User: The target is the ribonuclease P protein component.

Target sequence: MRVRSGKHFERAYRQGSRARAEQLLVVAMENGLGTTRLGLSVGKRIWKHAHRRNRVRRVFREAFRLTYQDLPEGVDLILIPASSQLEPDLEQVKRELVMLAHKAHQRLLQKQAESEDPA

Starting nanobody, numbered sequentially along the chain: QVKLQESGGGLVQPGESLTLSCAVSVRTSIMEMMGWYRQAPGKQREMVASILNTGFTVYLDSVKGRFTVSRDNTKNTVKLQMNSLKPEDTAIYYCNASREIRGEDYHYWGQGTQVTVSS

Folding the sequences together gives this model.
């Protein structure tokens, strides 16, 4: 039985660091890899209309693809719509993604540096 | 309460320059992200330029190379240098800042300053 994306999001929410702007919420976690990976949290429970859900997913995926070289390395980035009524704009999502990924990653590094049990 | 106050707007001719400044009522070292948005009549507000406390910047494509955002934590200001202004840059420009307190994102906005580039 496969682990569902909801379980991954719940772990990311508890352990990751996040940042929010007008269209996008980004959660960042270290992945121990040499690459940065995309997760999407656009579920049927909140997004009942499939065409709207698919449009949001498509815009978020495209924004990730187009900005990959500007993103922090070695993180998993979970992208979440900032509201259930979002009508995504690709250019705005691209700018928010890059800025929020760096903001969330910086928060993650600060959180690790403040741990009582540092590496 | 955090207050942001813009200054430096005005009426200019195409090709001229303006410097916008935003004074922040608290130490800006606590702000993880600061920057500038603009809203032209009949359009949605858009991110023009943002800067993280690390110095990382993101710009709207149409202003890249013409506008420069900077922050000065000793003077608690964020500035936008606007060169080679065009009529399409006419808008109300808003200062923006954000920080996290105990897991919650707080966003702060100025009242805006008008920039008009005559056609």
């Amino acid at each position: 039985m496969r682990v569902r994306s909801g379980k991954h999001f719940e772990r990311a929410y508890r352990q990751g660091s996040r940042a929010r702007a007008e269209q996008l919420l980004v959660v960042a976690m270290e992945n121990g890899l040499g690459t940065t990976r995309l997760g999407l949290s656009v579920g049927k429970r909140i997004w009942k209309h499939a065409h709207r859900r698919n449009r949001v997913r498509r815009v978020f995926r495209e924004a990730f693809r187009l900005t990959y070289q500007d993103l922090p390395e070695g993180v998993d980035l979970i992208l979440i719509p900032a509201s259930s009524q979002l009508e995504p704009d690709l250019e705005q999502v691209k700018r928010e993604l890059v800025m929020l990924a760096h903001k969330a990653h910086q928060r993650l590094l600060q959180k690790q540096a403040e741990s009582e049990d540092p590496a | 309460q955090v207050k942001l106050q813009e200054s430096g707007g005005g009426l200019v001719q195409p090709g001229e320059s303006l410097t916008l400044s935003c004074a922040v009522s608290v130490r800006t070292s606590i702000m993880e992200m600061m920057g500038w948005y603009r809203q032209a009549p009949g359009k949605q507000r858009e991110m023009v330029a943002s800067i993280l406390n690390t110095g990382f910047t993101v710009y709207l494509d149409s202003v890249k190379g013409r506008f420069t955002v900077s922050r000065d934590n000793t003077k608690n200001t964020v500035k936008l240098q606007m060169n080679s202004l065009k009529p399409e840059d006419t808008a109300i420009y808003y200062c923006n800042a954000s920080r996290e307190i105990r897991g919650e994102d707080y966003h702060y906005w100025g009242q805006g300053t008008q920039v008009t580039v005559s056609s």

Advisor: All structures and binding outcomes here are computed, and none has been checked by experiment.

User: What do L52I and Y59Q do? In the binder's CDR2, Leu52 rests against target His102 and Lys103, while Tyr59 only grazes target Arg95.

Advisor: This mutant is predicted to bind more weakly, so the starting design remains the running best. No reliable pose emerges. Isoleucine branches nearer the backbone than leucine and may fit the target helix poorly, though Y59Q could also be responsible.

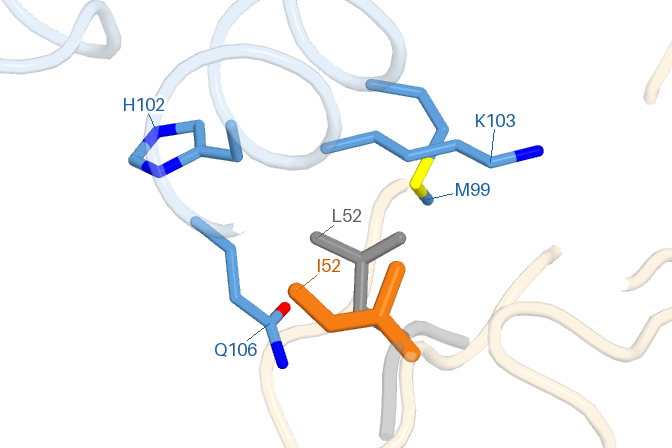
L52I beside target Met99, His102, Lys103 and Gln106, with the old side chain gray, the new one orange and target residues blue. Only one of the repeated predictions is pictured each time, with dashes for its possible hydrogen bonds; some don't hold up in repeat predictions, and the text doesn't count them.

User: What about Y59E with S98K? Binder Tyr59 brushes target Arg95, and Ser98, in CDR3, hydrogen-bonds to target Lys103.

Advisor: Predicted binding is weaker, and the running best stands. The binder has no dependable placement, but a lysine facing target Lys103 would plausibly replace a hydrogen bond with charge repulsion.

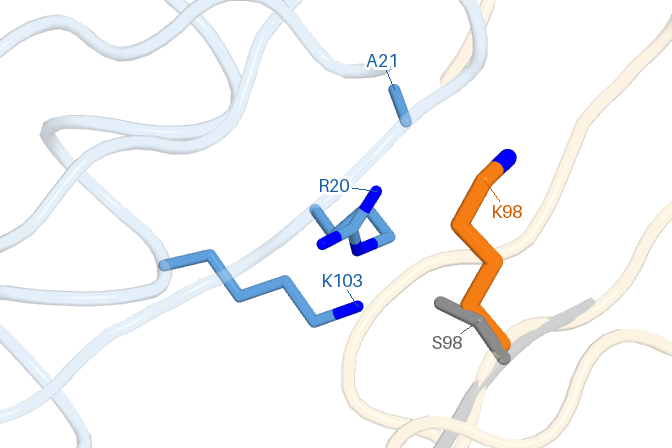
S98K, overlaid on the earlier pose, near target Arg20, Ala21 and Lys103.

User: Suppose S98V comes with D105Y. Binder Ser98 bonds to target Lys103, while Asp105, also in CDR3, forms a salt bridge with target Arg107 and a hydrogen bond to the Arg20 backbone.

Advisor: The pair is expected to bind more weakly and is set aside. Its pose is uncertain. Valine cannot hydrogen-bond through its side chain and tyrosine has no negative charge, so both may suit this basic patch less well.

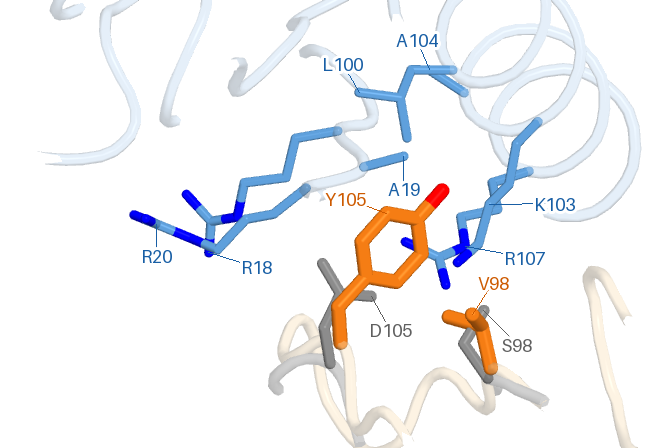
D105Y and S98V, overlaid on the earlier pose, with target Arg20, Lys103 and Arg107.

User: And F56L with S98D? Binder Phe56, in CDR2, lies against target Val98 and His102, and Ser98 has its hydrogen bond to target Lys103.

Advisor: This mutant is predicted to bind more tightly and becomes the running best. Asp98 makes a salt bridge with target Lys103, Leu56 contacts target Met99 and His102, and binder framework Met47 now leans on target Arg95. Matching the lysine's charge is a likely benefit, although leucine's fit may contribute too.

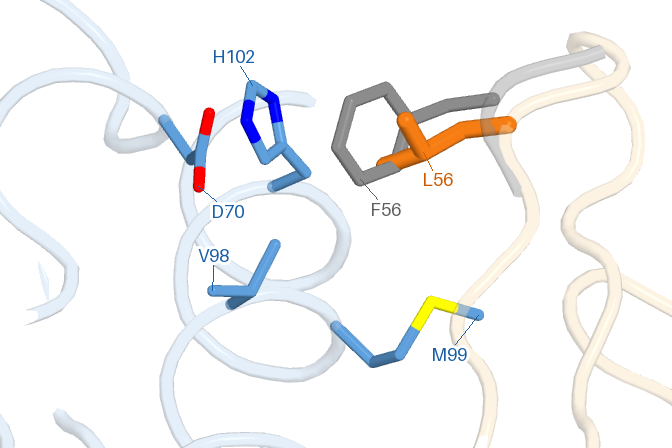
F56L among target Val98, Met99 and His102.

User: On that background, how do V58L and E100Y fare? Binder Val58, in CDR2, touches target Arg95, Val98 and Met99, and Glu100, in CDR3, rests on target Arg107.

Advisor: Predicted binding is about the same, so neither substitution is kept. Leu58 retains target Val98 and Met99, and Tyr100 still lies against Arg107. The pose shifts, and both Leu58 and binder Leu60 are out of contact with target Arg95. The preserved packing may be enough to accommodate the larger side chains.

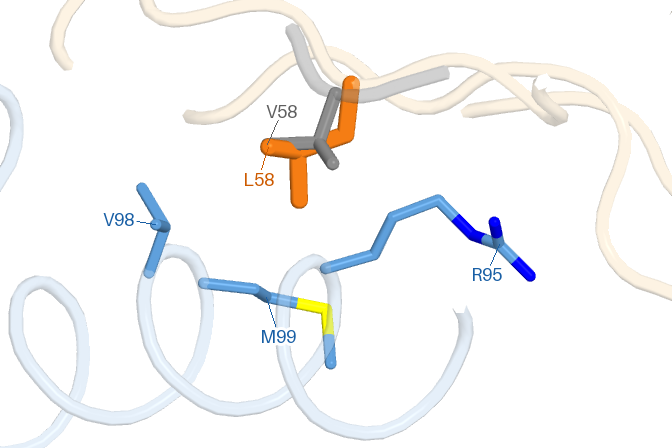
V58L next to target Arg95, Val98 and Met99.

User: What happens with S50Y and L52I? In the running best, CDR2 Ser50 grazes target Met99, and Leu52 sits against that same methionine.

Advisor: Binding is predicted to be far weaker, and both are dropped. No trustworthy pose results. A tyrosine ring may need more room than the serine's site offers, and L52I has already appeared in a weaker mutant.

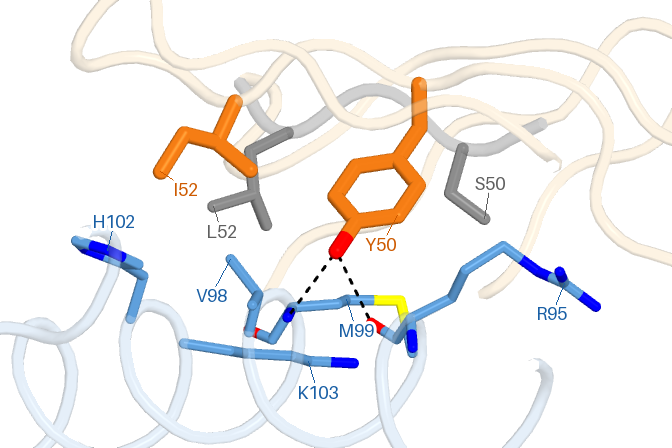
S50Y and L52I near target Val98, Met99, His102 and Lys103.

User: How about Y59P and D105G? Binder Tyr59 has only a glancing contact with target Arg95, and Asp105 pairs with target Arg107.

Advisor: The running best stays, as this mutant is predicted to bind much more weakly. Its placement is unresolved. Glycine cannot form the salt bridge, and proline may distort the binder strand that carries Val58 and Leu60.

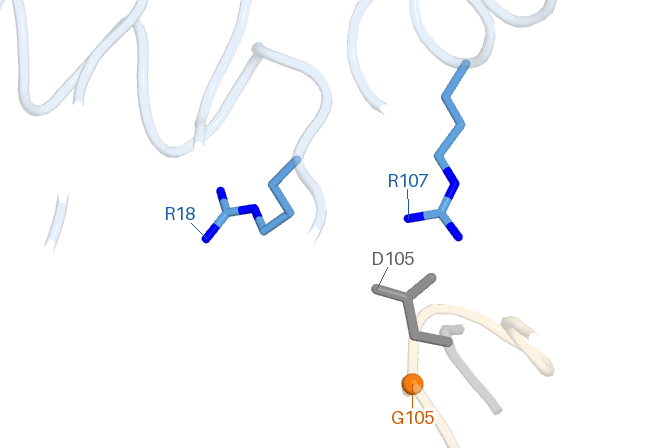
D105G with target Arg18 and Arg107.

User: What of I30T with N53H? Binder Ile30, in CDR1, has no consistent target contact, while Asn53, in CDR2, hydrogen-bonds to target Gln106.

Advisor: Tighter binding is predicted, making this the running best. His53 packs against target Gln106 in place of the hydrogen bond, and Thr30 still has no steady partner. The ring may offer the glutamine a broader surface, but an indirect effect of Thr30 on its loop is also possible.

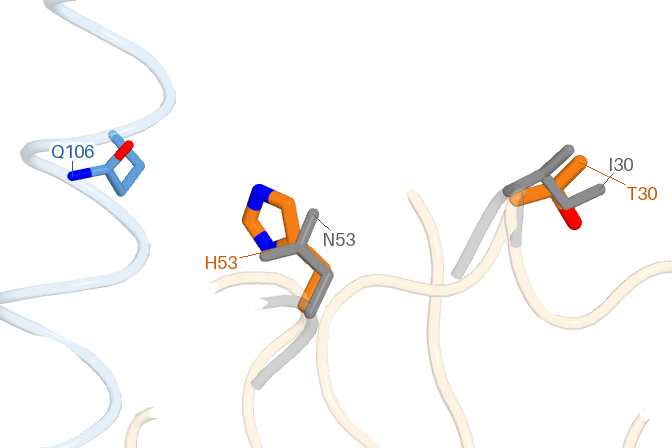
N53H and I30T, shown with target Gln106.

User: Take S50R and E100R. Binder Ser50 now packs against target Met99, and Glu100 against target Arg107.

Advisor: That mutant is predicted to bind far more weakly and is not kept. Arg100 still touches target Arg107, putting positive charges close together, while Arg50 only skims Met99. Binder Leu56 loses target Met99, and binder Met47 loses its backbone hydrogen bonds to target Gln92 and Arg95. Repulsion and crowding could both be involved.

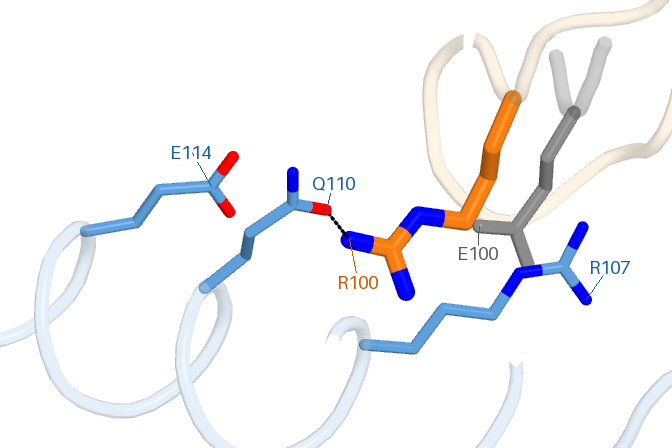
E100R near target Arg107, Gln110 and Glu114.

User: And L52F with D105S? Binder Leu52 lies on target His102 and Lys103, and Asp105 has its salt bridge to target Arg107.

Advisor: The prediction is for much weaker binding, leaving the running best unchanged. There is no credible pose to inspect. Phenylalanine may be the wrong shape for leucine's site, and serine lacks the charge that complements the arginine.

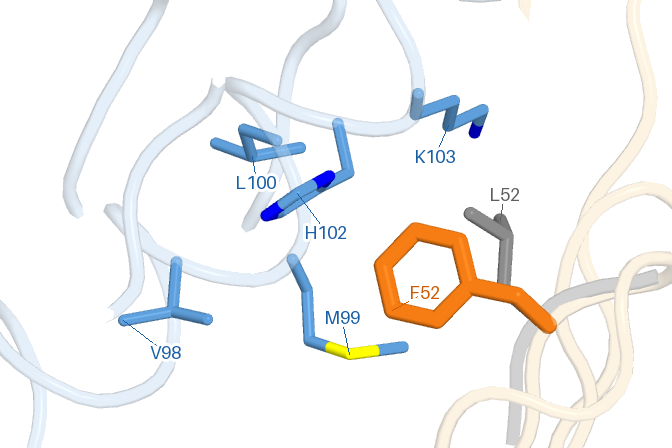
L52F, overlaid on the earlier pose, beside target Met99, His102 and Lys103.

User: What do E32G and L56G do? Binder Glu32, in CDR1, touches target Lys103 and forms a salt bridge with Arg107, while Leu56 covers target Met99 and His102.

Advisor: Together they are predicted to weaken binding greatly, so neither stays. The pose cannot be pinned down. Glycines remove both a charge partner and a hydrophobic contact, and may also loosen the loops.

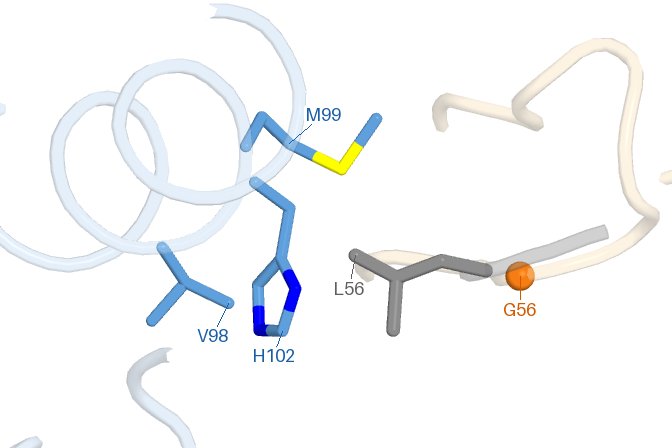
L56G, overlaid on the earlier pose, with target Val98, Met99 and His102.

User: How does S50N fare with Y59H? Binder Ser50 sits against target Met99, and Tyr59 just reaches target Arg95.

Advisor: This mutant is expected to bind far more weakly and is discarded. It has no reliable pose. Like tyrosine and arginine, asparagine may be too large at position 50. Every Tyr59 replacement so far also accompanies a loss, which its marginal target contact does not explain.

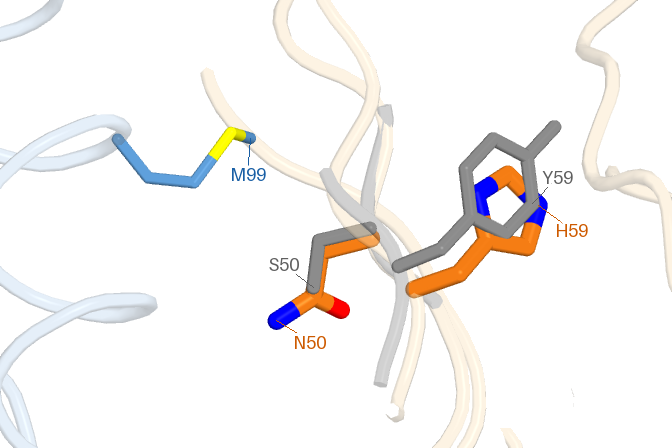
S50N and Y59H, with target Met99.

User: What about T54L and V58I? Binder Thr54, in CDR2, rests on target Gln106, and Val58 on target Arg95, Val98 and Met99.

Advisor: A far weaker interaction is predicted, so the running best holds. The binder's position is unclear. Leucine was tolerated at 58, so size alone is an unlikely explanation there. Isoleucine's shape, or the loss of the small polar Thr54, may matter instead.

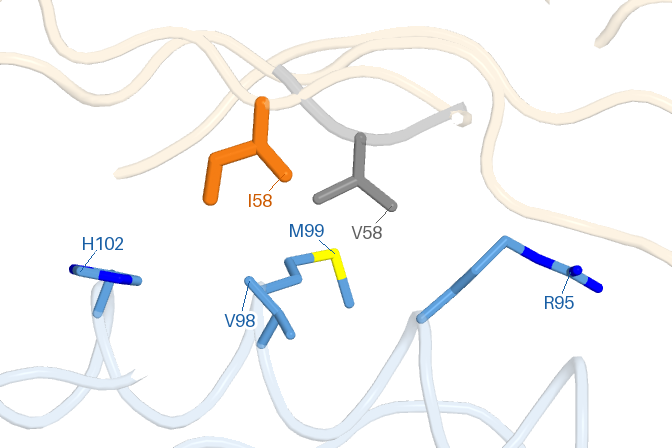
V58I among target Arg95, Val98, Met99 and His102.

User: Consider T57S and D98T. Binder Thr57, in CDR2, brushes target Met99, and Asp98 forms a salt bridge with target Lys103.

Advisor: The mutant is predicted to bind more weakly and is not carried forward. Thr98 scarcely reaches target Lys103, and Ser57 has no lasting contact. Binder Asp105 picks up a salt bridge to Lys103 and a hydrogen bond to the target Arg20 backbone, and binder Leu52 gains target Met99. These apparently fail to make up for losing Asp98, though T57S may share the cost.

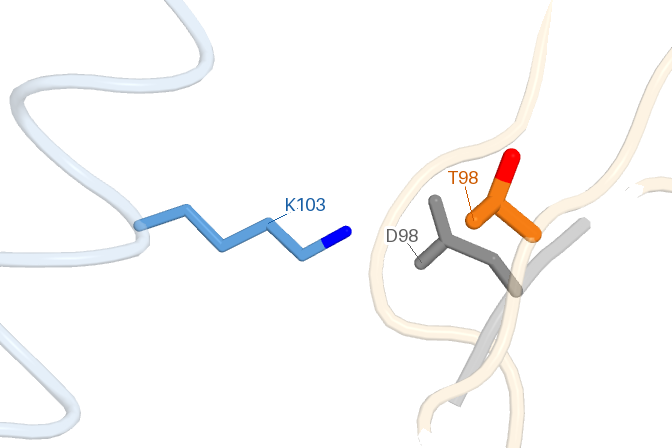
D98T beside target Lys103.

User: And I51L with Y106E? Binder Ile51, in CDR2, grazes target Met99, while Tyr106, in CDR3, has no steady target contact.

Advisor: This pair is predicted to bind more tightly and becomes the running best. Leu51 still only grazes Met99, and Glu106 has no steady partner. Nearby, binder Asp105 and His107 gain hydrogen bonds to the target Arg20 backbone, and Asp105 adds a salt bridge to target Lys103, this time with Asp98 retained. The effect seems indirect, perhaps through a repositioned CDR3 or extra negative charge near a basic surface.

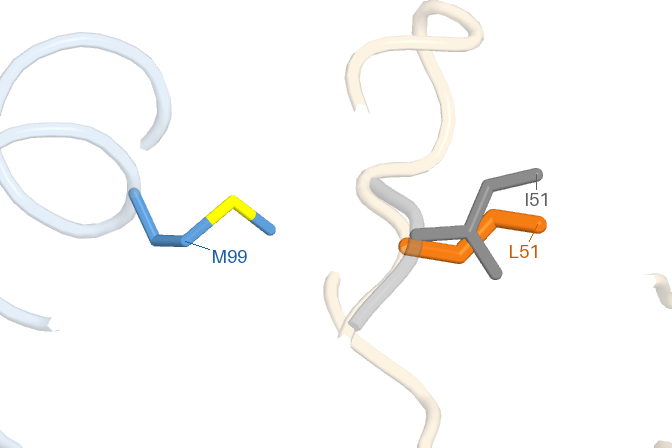
I51L next to target Met99.

User: What happens with R99K and D105T? Binder Arg99, in CDR3, lightly touches target Arg107, and Asp105 bonds to the target Arg20 backbone and forms salt bridges with Lys103 and Arg107.

Advisor: Binding is predicted to weaken sharply, so both are dropped. Thr105 manages only a hydrogen bond to target Arg107, and Lys99 has no stable contact. Binder His107 loses the target Arg20 backbone, and binder Met33 loses target Lys103. The missing negative charge is a likely cause, consistent with the other Asp105 replacements, though R99K may contribute.

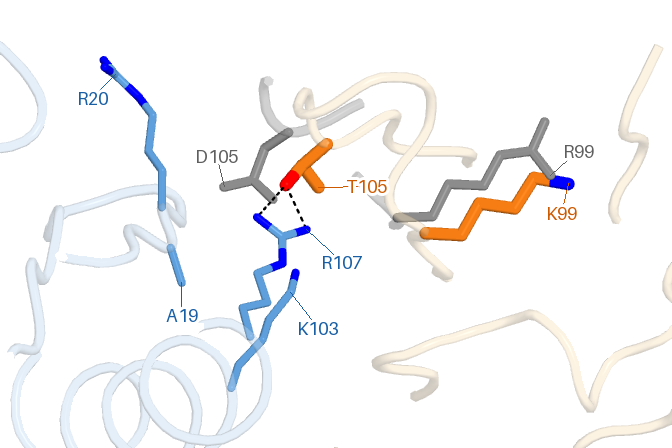
D105T and R99K with target Ala19, Arg20, Lys103 and Arg107.

User: Which design is best overall?

Advisor: It is the one carrying I30T, I51L, N53H, F56L, S98D and Y106E. It is predicted to bind far more tightly than the starting design, with moderate confidence in the modelled interface.

Final sequence: QVKLQESGGGLVQPGESLTLSCAVSVRTSTMEMMGWYRQAPGKQREMVASLLHTGLTVYLDSVKGRFTVSRDNTKNTVKLQMNSLKPEDTAIYYCNADREIRGEDEHYWGQGTQVTVSS

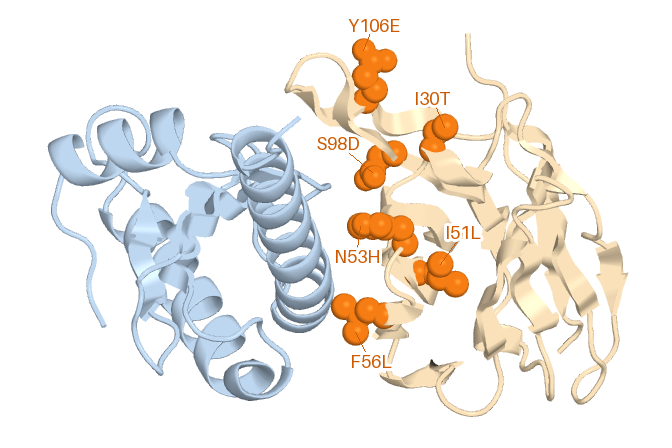
The final complex, with the target pale blue, the binder pale orange and side chains that differ from the start as orange spheres.

User: What does this target want from a binder?

Advisor: The predictions favor acidic side chains facing target Lys103 and Arg107, supplied by binder Glu32, Asp98 and Asp105. Along the same helix, from target Arg95 to Lys103, they favor close hydrophobic packing by binder Met33, Met47, Leu52, Leu56, Val58 and Leu60, with a small Ser50 against target Met99. Binder His53 and Thr54 provide polar side chains that rest on target Gln106. On the adjoining strand and loop, binder Asp105 and His107 bond to the target Arg20 backbone, while framework Tyr37, Arg45 and Trp109 meet target Glu22.

They disfavor positive charge at binder positions 98 and 100, removing the acid at 98 or 105, enlarging Ser50, replacing Leu52 or Tyr59, and glycines at 32 and 56. Because the substitutions all come in pairs, these preferences are inferences, best supported where several mutants agree.